# Side-chain swaps in a nanobody against a helix-turn-helix domain

## The starting design

The starting design was a nanobody (VHH) of 123 residues, set against a helix-turn-helix domain from Myroides odoratus. Nothing here was made or assayed; all structures and binding effects are computed.

Target sequence: MGYHTPTGKYVCIFLTLLKICNYKIIEIMSLKEEIAQKLKARRIELGLTMEELAILVWGDPAKRAQISNYENGKRAFSLDTLELFLEALQMNLILQNK

Starting nanobody: QVQLQESGGGLVQAGGSLRLSCAASGQTSNIEGIGWFRQAPGKEREFVALINWDDGTTYYADSVQGRFTISRDNAETTVYLQMNSLKPEDTAVYYCAALVRPSKYSKHRKFYWGQGTQVTVSS

Structure prediction before any mutation:
Amino acid sequence: MGYHTPTGKYVCIFLTLLKICNYKIIEIMSLKEEIAQKLKARRIELGLTMEELAILVWGDPAKRAQISNYENGKRAFSLDTLELFLEALQMNLILQNK
Amino acid sequence: QVQLQESGGGLVQAGGSLRLSCAASGQTSNIEGIGWFRQAPGKEREFVALINWDDGTTYYADSVQGRFTISRDNAETTVYLQMNSLKPEDTAVYYCAALVRPSKYSKHRKFYWGQGTQVTVSS
Repeated sequence: MGYHTPTGKYVCIFLTLLKICNYKIIEIMSLKEEIAQKLKARRIELGLTMEELAILVWGDPAKRAQISNYENGKRAFSLDTLELFLEALQMNLILQNK
Repeated sequence: QVQLQESGGGLVQAGGSLRLSCAASGQTSNIEGIGWFRQAPGKEREFVALINWDDGTTYYADSVQGRFTISRDNAETTVYLQMNSLKPEDTAVYYCAALVRPSKYSKHRKFYWGQGTQVTVSS
């Protein structure tokens, strides 16, 4: 018997009915969530608040809620929006062949 | 490089008024806007107001809307924050900040920060 959490990100591997979900939870992270986590970490490293980042990205402090939605994985980046974030956070995007 | 010098802070009673000034100098041609932020002890820095340099659009935090007015002088090198109907919760260090667009001197959009000026509102 396994669990599917409300977030849909964890797969619980179990052995038997007598041992309910005793194994390590394997987190599967989408690209959107991975990017969001990296961008949030960079914002914190730079000491920027979400309002400050909204100003750097769009010139508009009212878009603080949009920063929150991107950082929490609730909203997917367009490539254009991602580029604005990368510029504001002084980051590069590197695509590597396997 | 942009340098910012703040002035006008001080002690005032609740309901009173103060006017903060922020003078920008140095490489000011790439300024996109100048704004004010504040930080009370133990709290995260908070946006207060911003004026866009290109079109004059003003932005205010909900907590100050209708009480604070941001403006710039005719020479466009000084920005003011008129603070009316001050409340004890407005007590903070107020920072002027310049938003500067990319140029040959900076590859990315960034803030330049002033030193801060204390505003204290007593009951």

Residues are numbered sequentially along each chain, not by an antibody scheme.

The nanobody used its framework as well as its binding loops, the CDRs. Framework residues Phe37, Phe47 and Trp113, with Leu99 and Phe111 of CDR3, lay against the target helix bearing Glu51, Glu52, Ile55 and Leu56. Framework Arg45 formed a salt bridge to Glu52. In CDR2, Tyr59 rested on the target's Asp60 and Pro61, while in CDR3, His108 touched Gln90 and Arg109 hydrogen-bonded to the backbone of Leu56.

Each new design was built on, and compared with, the best design so far. Swaps always refer to the nanobody.

## K107R+H108F+F111L

Introducing K107R+H108F+F111L into CDR3 increased the predicted affinity. Lys107 had lacked a steady partner, whereas Arg107 formed a salt bridge with the target's Glu83. Position 108 left Gln90 to lay its new phenyl ring against Glu83, Leu84 and Glu87, and Leu111 kept the old contacts with Glu52, Ile55 and Leu56. The new hold on the Glu83 helix plausibly outweighed some lost framework hydrogen bonds. All three swaps were carried forward.

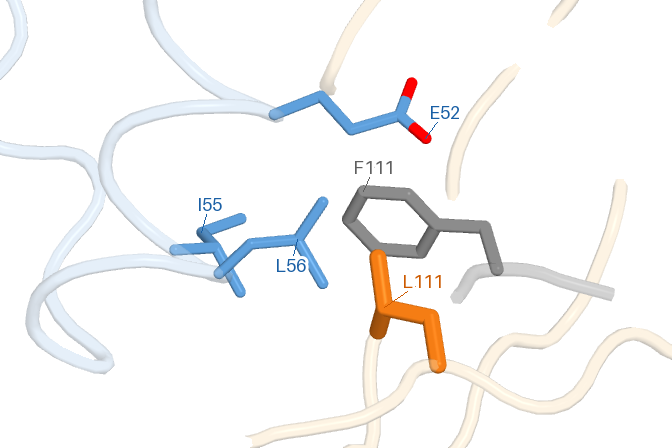
F111L beside the target's Glu52, Ile55 and Leu56, with the old side chain gray, the new one orange and target residues blue. Each close-up shows one of several predicted models, with close polar atoms joined by dashes; the description keeps to bonds found in a majority of the models.

## L50Y+D55T+P102A

Following L50Y+D55T+P102A, predicted binding was essentially unaltered. In CDR2, Leu50 had touched the target's Pro61, and the larger tyrosine also reached Ile55. However, the nanobody's Phe47 lost Ile55, so one contact may simply have replaced another. Nanobody positions 55 and 102 had no steady contacts before or after. These swaps were not kept.

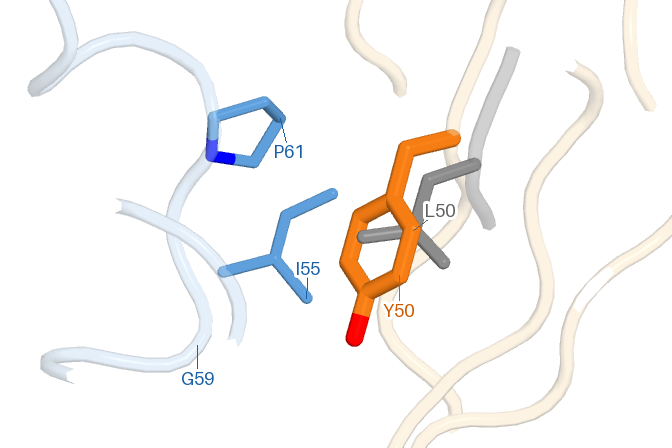
L50Y near the target's Ile55, Gly59 and Pro61.

## L50F+Y59F+L111Y

Variant L50F+Y59F+L111Y behaved in the model as a severely compromised binder. Phe50 reached the target's Ile55 as tyrosine had, and Phe59 preserved the contacts with Asp60, Pro61 and Ala62. Tyr111 stayed on Ile55 and Leu56 but traded packing against Glu52 for a hydrogen bond to its backbone. The bulkier ring may have fitted poorly, although the contacts do not explain so large a loss.

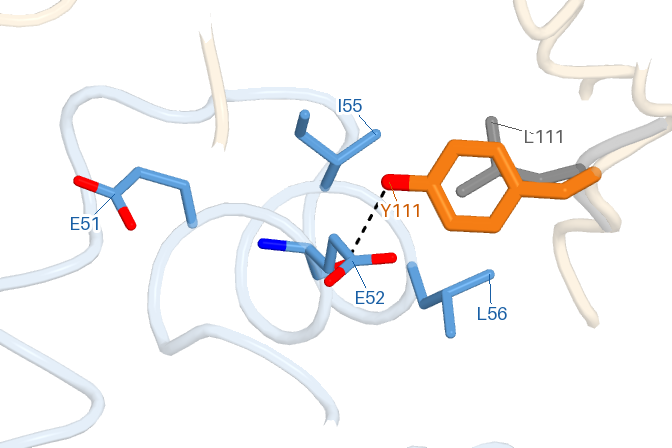
L111Y with the target's Glu51, Glu52, Ile55 and Leu56.

## L50Y+T57I+L99S

L50Y+T57I+L99S was predicted to be an improvement. Tyr50 again spanned the target's Ile55 and Pro61, while Ile57, like the threonine before it, found no steady partner. Leu99 had packed against Ile55 and Gly59, but serine only grazed Ile55. Since L50Y had brought no gain in other company, the smaller residue at 99 may have made room for the ring, or Ile57 may have acted indirectly. This became the best design so far.

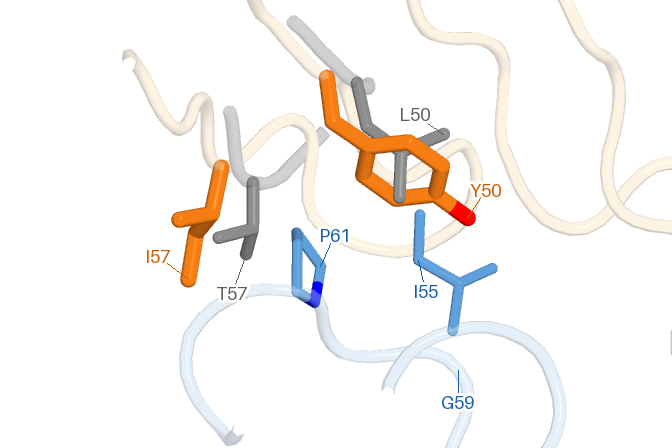
L50Y and T57I near the target's Ile55, Gly59 and Pro61.

## R107D+F108V+L111Q

The computed affinity conferred by R107D+F108V+L111Q trailed far behind that of the best design so far. Asp107 lost the salt bridge and put a negative charge near the target's acidic Glu83. Val108 kept only Glu87, giving up Glu83 and Leu84, and the polar Gln111 kept Leu56 but lost Glu52. CDR3 thus loosened on both helices at once.

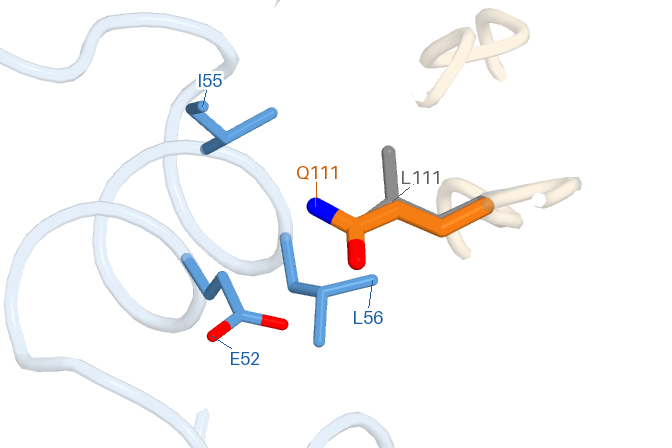
L111Q beside the target's Glu52, Ile55 and Leu56.

## Y50M+S99I+R109H

The Y50M+S99I+R109H variant was predicted to bind much worse. Met50 retained the target's Ile55 and Pro61, and Ile99 packed more fully on Ile55. Arg109 had been lying along Leu56, Trp58 and Gly59 while hydrogen-bonding to the backbone of Val57. Histidine kept the packing but lost the bond, perhaps being too short to reach that carbonyl at the helix end.

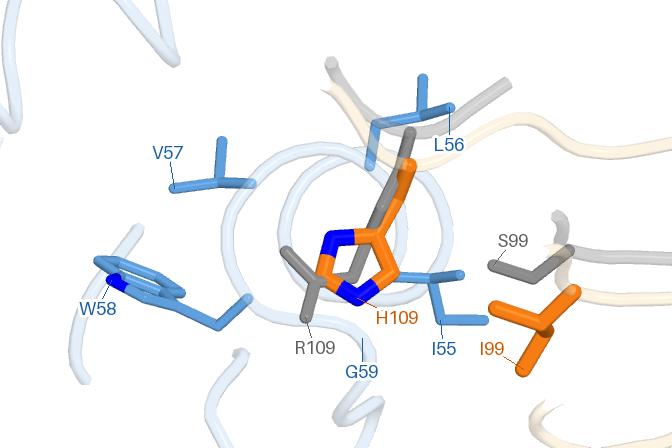
R109H and S99I with the target's Ile55, Leu56, Val57, Trp58 and Gly59.

## Y50L+R107P+F108K

Introducing Y50L+R107P+F108K sharply decreased the predicted affinity. Leu50 withdrew from the target's Ile55, and Pro107 could not replace the salt bridge to Glu83. Lys108 paired with Glu87 but gave up the ring's packing surface, including Leu84. An exposed ion pair competes with water, and this one apparently could not cover the combined losses.

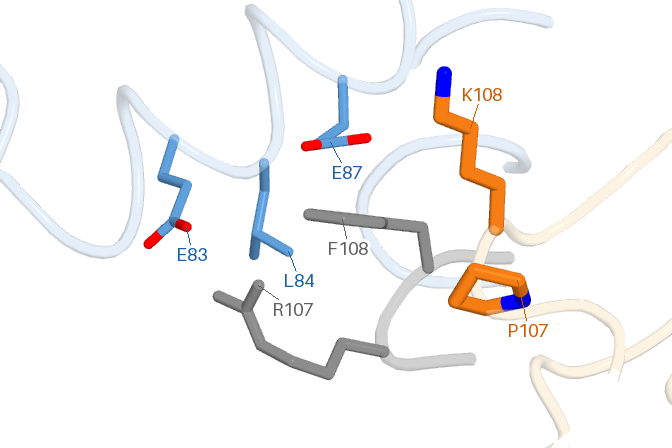
F108K and R107P facing the target's Glu83, Leu84 and Glu87.

## Y50L+D55S+F108H

Following Y50L+D55S+F108H, modelled binding was greatly reduced. This time Leu50 held both of the target residues that tyrosine had touched, Ile55 and Pro61, and nanobody position 55 remained out of contact. The clearest loss was at 108, where histidine met Glu87 but neither Glu83 nor Leu84. A smaller, more polar ring probably suits that leucine less well.

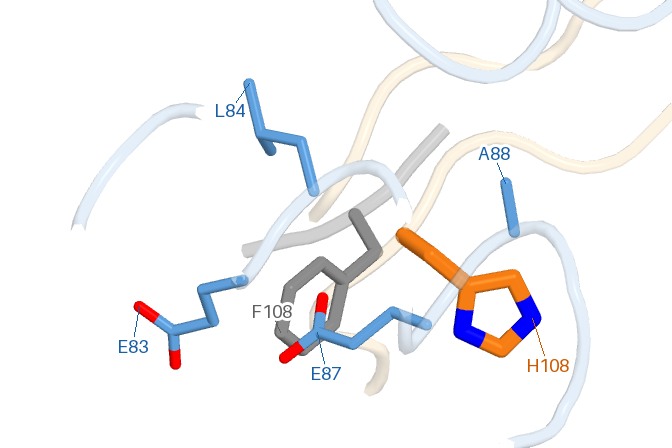
F108H near the target's Glu83, Leu84, Glu87 and Ala88.

## Y50M+S99V+F108N

Variant Y50M+S99V+F108N behaved as a far weaker binder in the prediction. Met50 kept tyrosine's partners, and Val99 added packing on the target's Ile55. Asn108 touched Glu87 and hydrogen-bonded to its backbone, but released Glu83 and Leu84. Again, a new polar bond accompanied lost nonpolar packing and did not rescue the design.

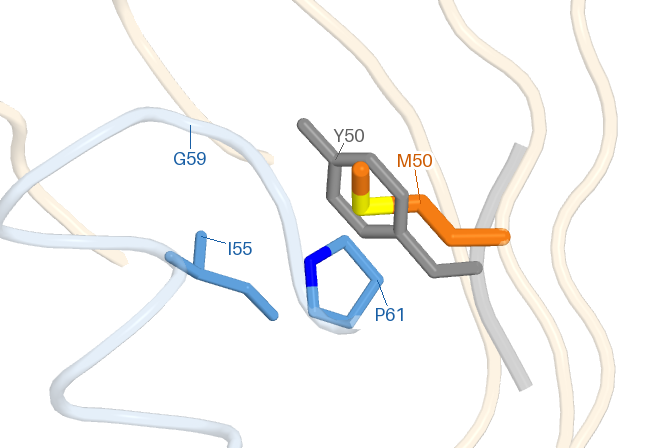
Y50M beside the target's Ile55, Gly59 and Pro61.

## E32T+N52Y+R109P

E32T+N52Y+R109P was a predicted setback. In CDR1, Thr32 lost glutamate's faint contact with the target's Gly59. In CDR2, Tyr52 reached where asparagine had not, packing on Asp60 and Pro61 and hydrogen-bonding to Asp60. Pro109, which has no hydrogen-bond donor, only brushed Ile55, Leu56 and Val57. The tyrosine may have partly offset the loss of arginine.

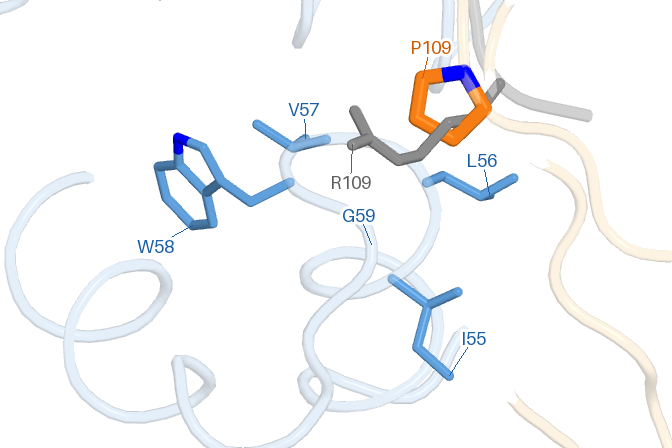
R109P with the target's Ile55, Leu56, Val57, Trp58 and Gly59.

## Y50F+S99T+R109I

The affinity predicted for Y50F+S99T+R109I fell far short of the best design so far. Phe50 kept the target's Ile55 and Pro61, and Thr99 packed on Ile55. Ile109 held only Leu56, losing Trp58, Gly59 and the backbone bond to Val57. This site seems to need arginine's reach and polar tip as well as a hydrocarbon stem.

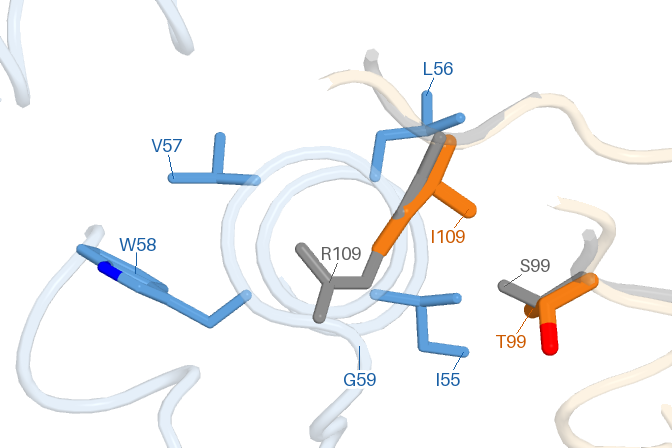
R109I and S99T near the target's Ile55, Leu56, Val57, Trp58 and Gly59.

## Y50H+R107P+L111S

The Y50H+R107P+L111S variant was expected to bind much worse, and the model could not place it reliably on the target. Its contacts therefore cannot be interpreted. The replaced residues had held the target's Ile55 and Pro61 (Tyr50), Glu83 (Arg107), and Glu52 and Leu56 (Leu111), so several separate footholds may have weakened together.

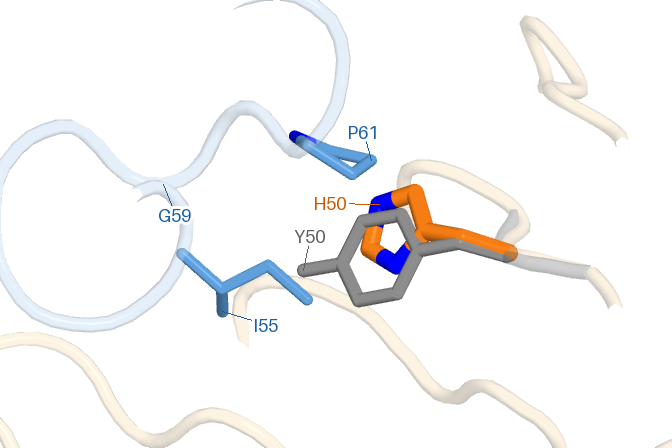
Y50H near the target's Ile55, Gly59 and Pro61, with the variant laid onto the earlier design's pose.

## E32N+F108G+L111F

Introducing E32N+F108G+L111F greatly lowered the computed affinity. Asn32 skimmed the target's Gly59 as glutamate had, and Phe111 added Ile55 to leucine's contacts. Gly108, having no side chain, lost Glu83 and Leu84 and scarcely met Glu87. Glycine may also have made CDR3 more flexible, and the nanobody's Arg109 slipped off Trp58.

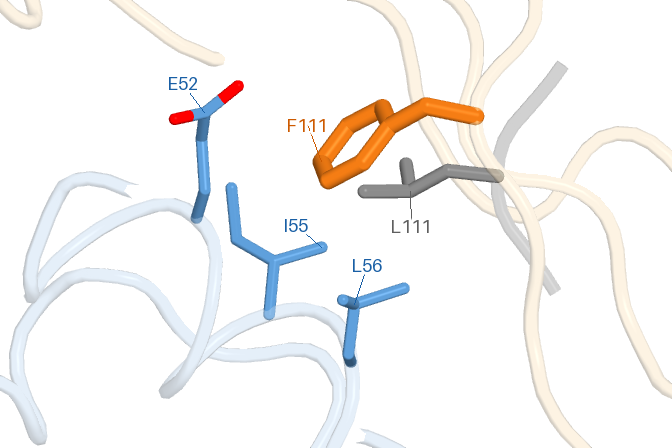
L111F against the target's Glu52, Ile55 and Leu56.

## E32D+Y50L+F108I

Following E32D+Y50L+F108I, predicted binding fell steeply. The shorter Asp32 no longer reached the target's Gly59, while Leu50 kept Ile55 and Pro61. Ile108 touched only Glu87, suggesting that hydrophobicity alone could not replace phenylalanine's broad, flat shape. The nanobody's Arg107 gained a salt bridge to Glu87, but Arg109 lost Trp58 and its bond to Val57.

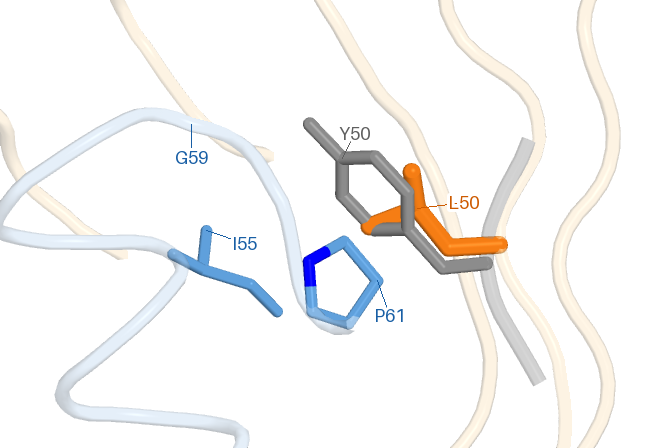
Y50L beside the target's Ile55, Gly59 and Pro61.

## E32W+Y59M+F108L

Variant E32W+Y59M+F108L was modelled as a badly compromised binder. Trp32 packed on the target's Trp58 and Gly59, and Met59 kept tyrosine's contacts with Pro61 and Ala62. Leu108 lost all steady contact. The nanobody's Arg109 left Trp58 and Gly59, perhaps displaced by the new tryptophan, and bonded to Glu87 and the Leu56 backbone.

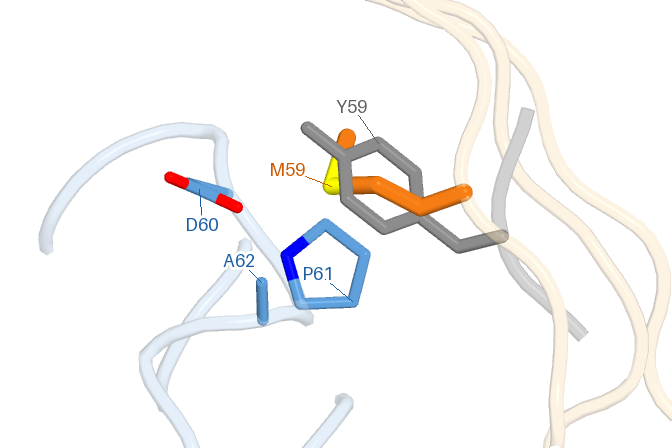
Y59M near the target's Asp60, Pro61 and Ala62.

## E32S+S99R+F108Y

E32S+S99R+F108Y was computed to be a setback, and the nanobody shifted on the target. Ser32 made no steady contact. The long Arg99 packed on the target's Ile55, Leu56 and Gly59 and hydrogen-bonded to the backbones of Ile55 and Leu56, while Arg109 lost Val57, Trp58 and Gly59. Tyr108 left Glu83 and Leu84 to lie on Glu87 and Gln90. The new contacts appear to have come at the expense of established ones.

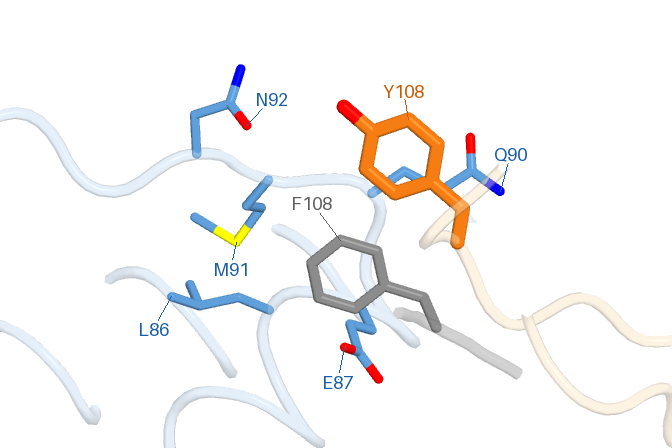
F108Y near the target's Glu87 and Gln90, with the old binder laid onto the new pose.

## Y50W+S99D+L111F

The affinity modelled for Y50W+S99D+L111F lagged far behind that of the best design so far. Trp50 kept the target's Ile55 and Pro61, and Asp99 and Phe111 both packed on Ile55. Two larger rings and a carboxylate around this nonpolar residue may have caused crowding and a cost in shedding water. The nanobody's Arg109 also lost Trp58 and the Val57 bond.

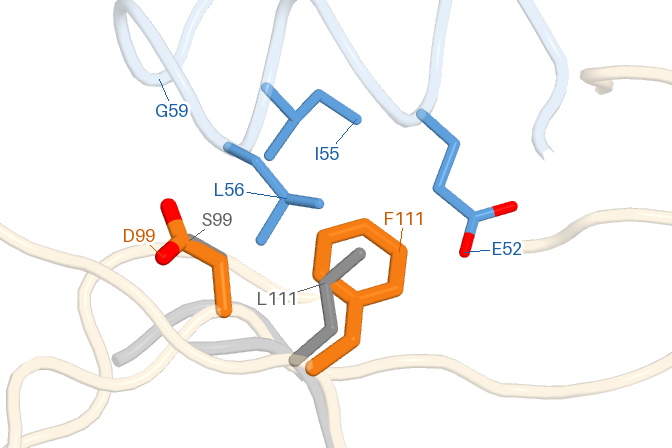
L111F and S99D with the target's Glu52, Ile55, Leu56 and Gly59.

## W53F+D55T+Y59D

The W53F+D55T+Y59D variant was predicted to bind better. Nanobody positions 53 and 55 had no steady contacts before or after. Asp59 kept tyrosine's packing on the target's Pro61 and Ala62 and added a salt bridge to Arg64. That pairing is the most direct explanation, although Y59D was never tried alone. All three swaps were kept.

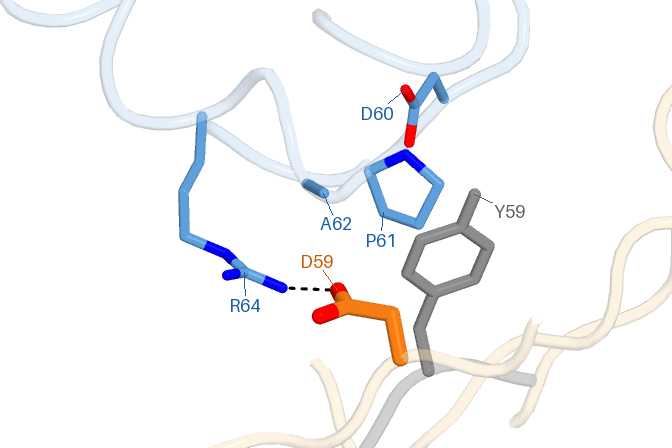
Y59D with the target's Asp60, Pro61, Ala62 and Arg64.

## The final design

The last design was the best overall, with a confidently modelled interface and predicted binding far better than at the start. It combined K107R+H108F+F111L, L50Y+T57I+L99S and W53F+D55T+Y59D.

Final nanobody: QVQLQESGGGLVQAGGSLRLSCAASGQTSNIEGIGWFRQAPGKEREFVAYINFDTGITDYADSVQGRFTISRDNAETTVYLQMNSLKPEDTAVYYCAASVRPSKYSRFRKLYWGQGTQVTVSS

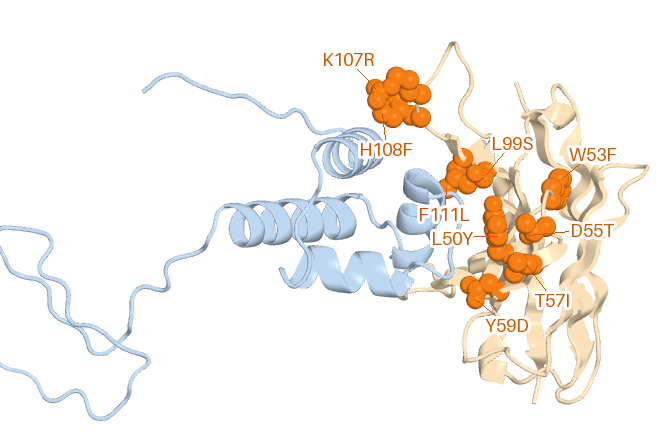
The final complex, with the target pale blue, the nanobody pale orange and side chains that differ from the start as orange spheres.

## What this target wants from a binder

Because swaps always came in groups, preferences at single positions are inferences. On the target helix carrying Glu52 and Leu56, the predictions favor leucine at nanobody position 111, supported by framework Phe37, Phe47 and Trp113 and the Arg45 salt bridge. At that helix's end, they favor Arg109, which combines packing with a backbone hydrogen bond.

On the helix carrying Glu83, Leu84 and Glu87, they favor Arg107 for charge pairing and Phe108 for broad packing. Around the target's Ile55 and Pro61, they favor Tyr50 together with a small Ser99, and an acidic Asp59 facing Arg64.

The predictions disfavored every design that replaced Phe108, Arg107 or Arg109 once these were in place, and those that put an aromatic or polar residue in place of Leu111. Enlarging Ser99 never came with a gain either. Above all, they argue against adding a contact at the cost of the CDR3 hold on both helices.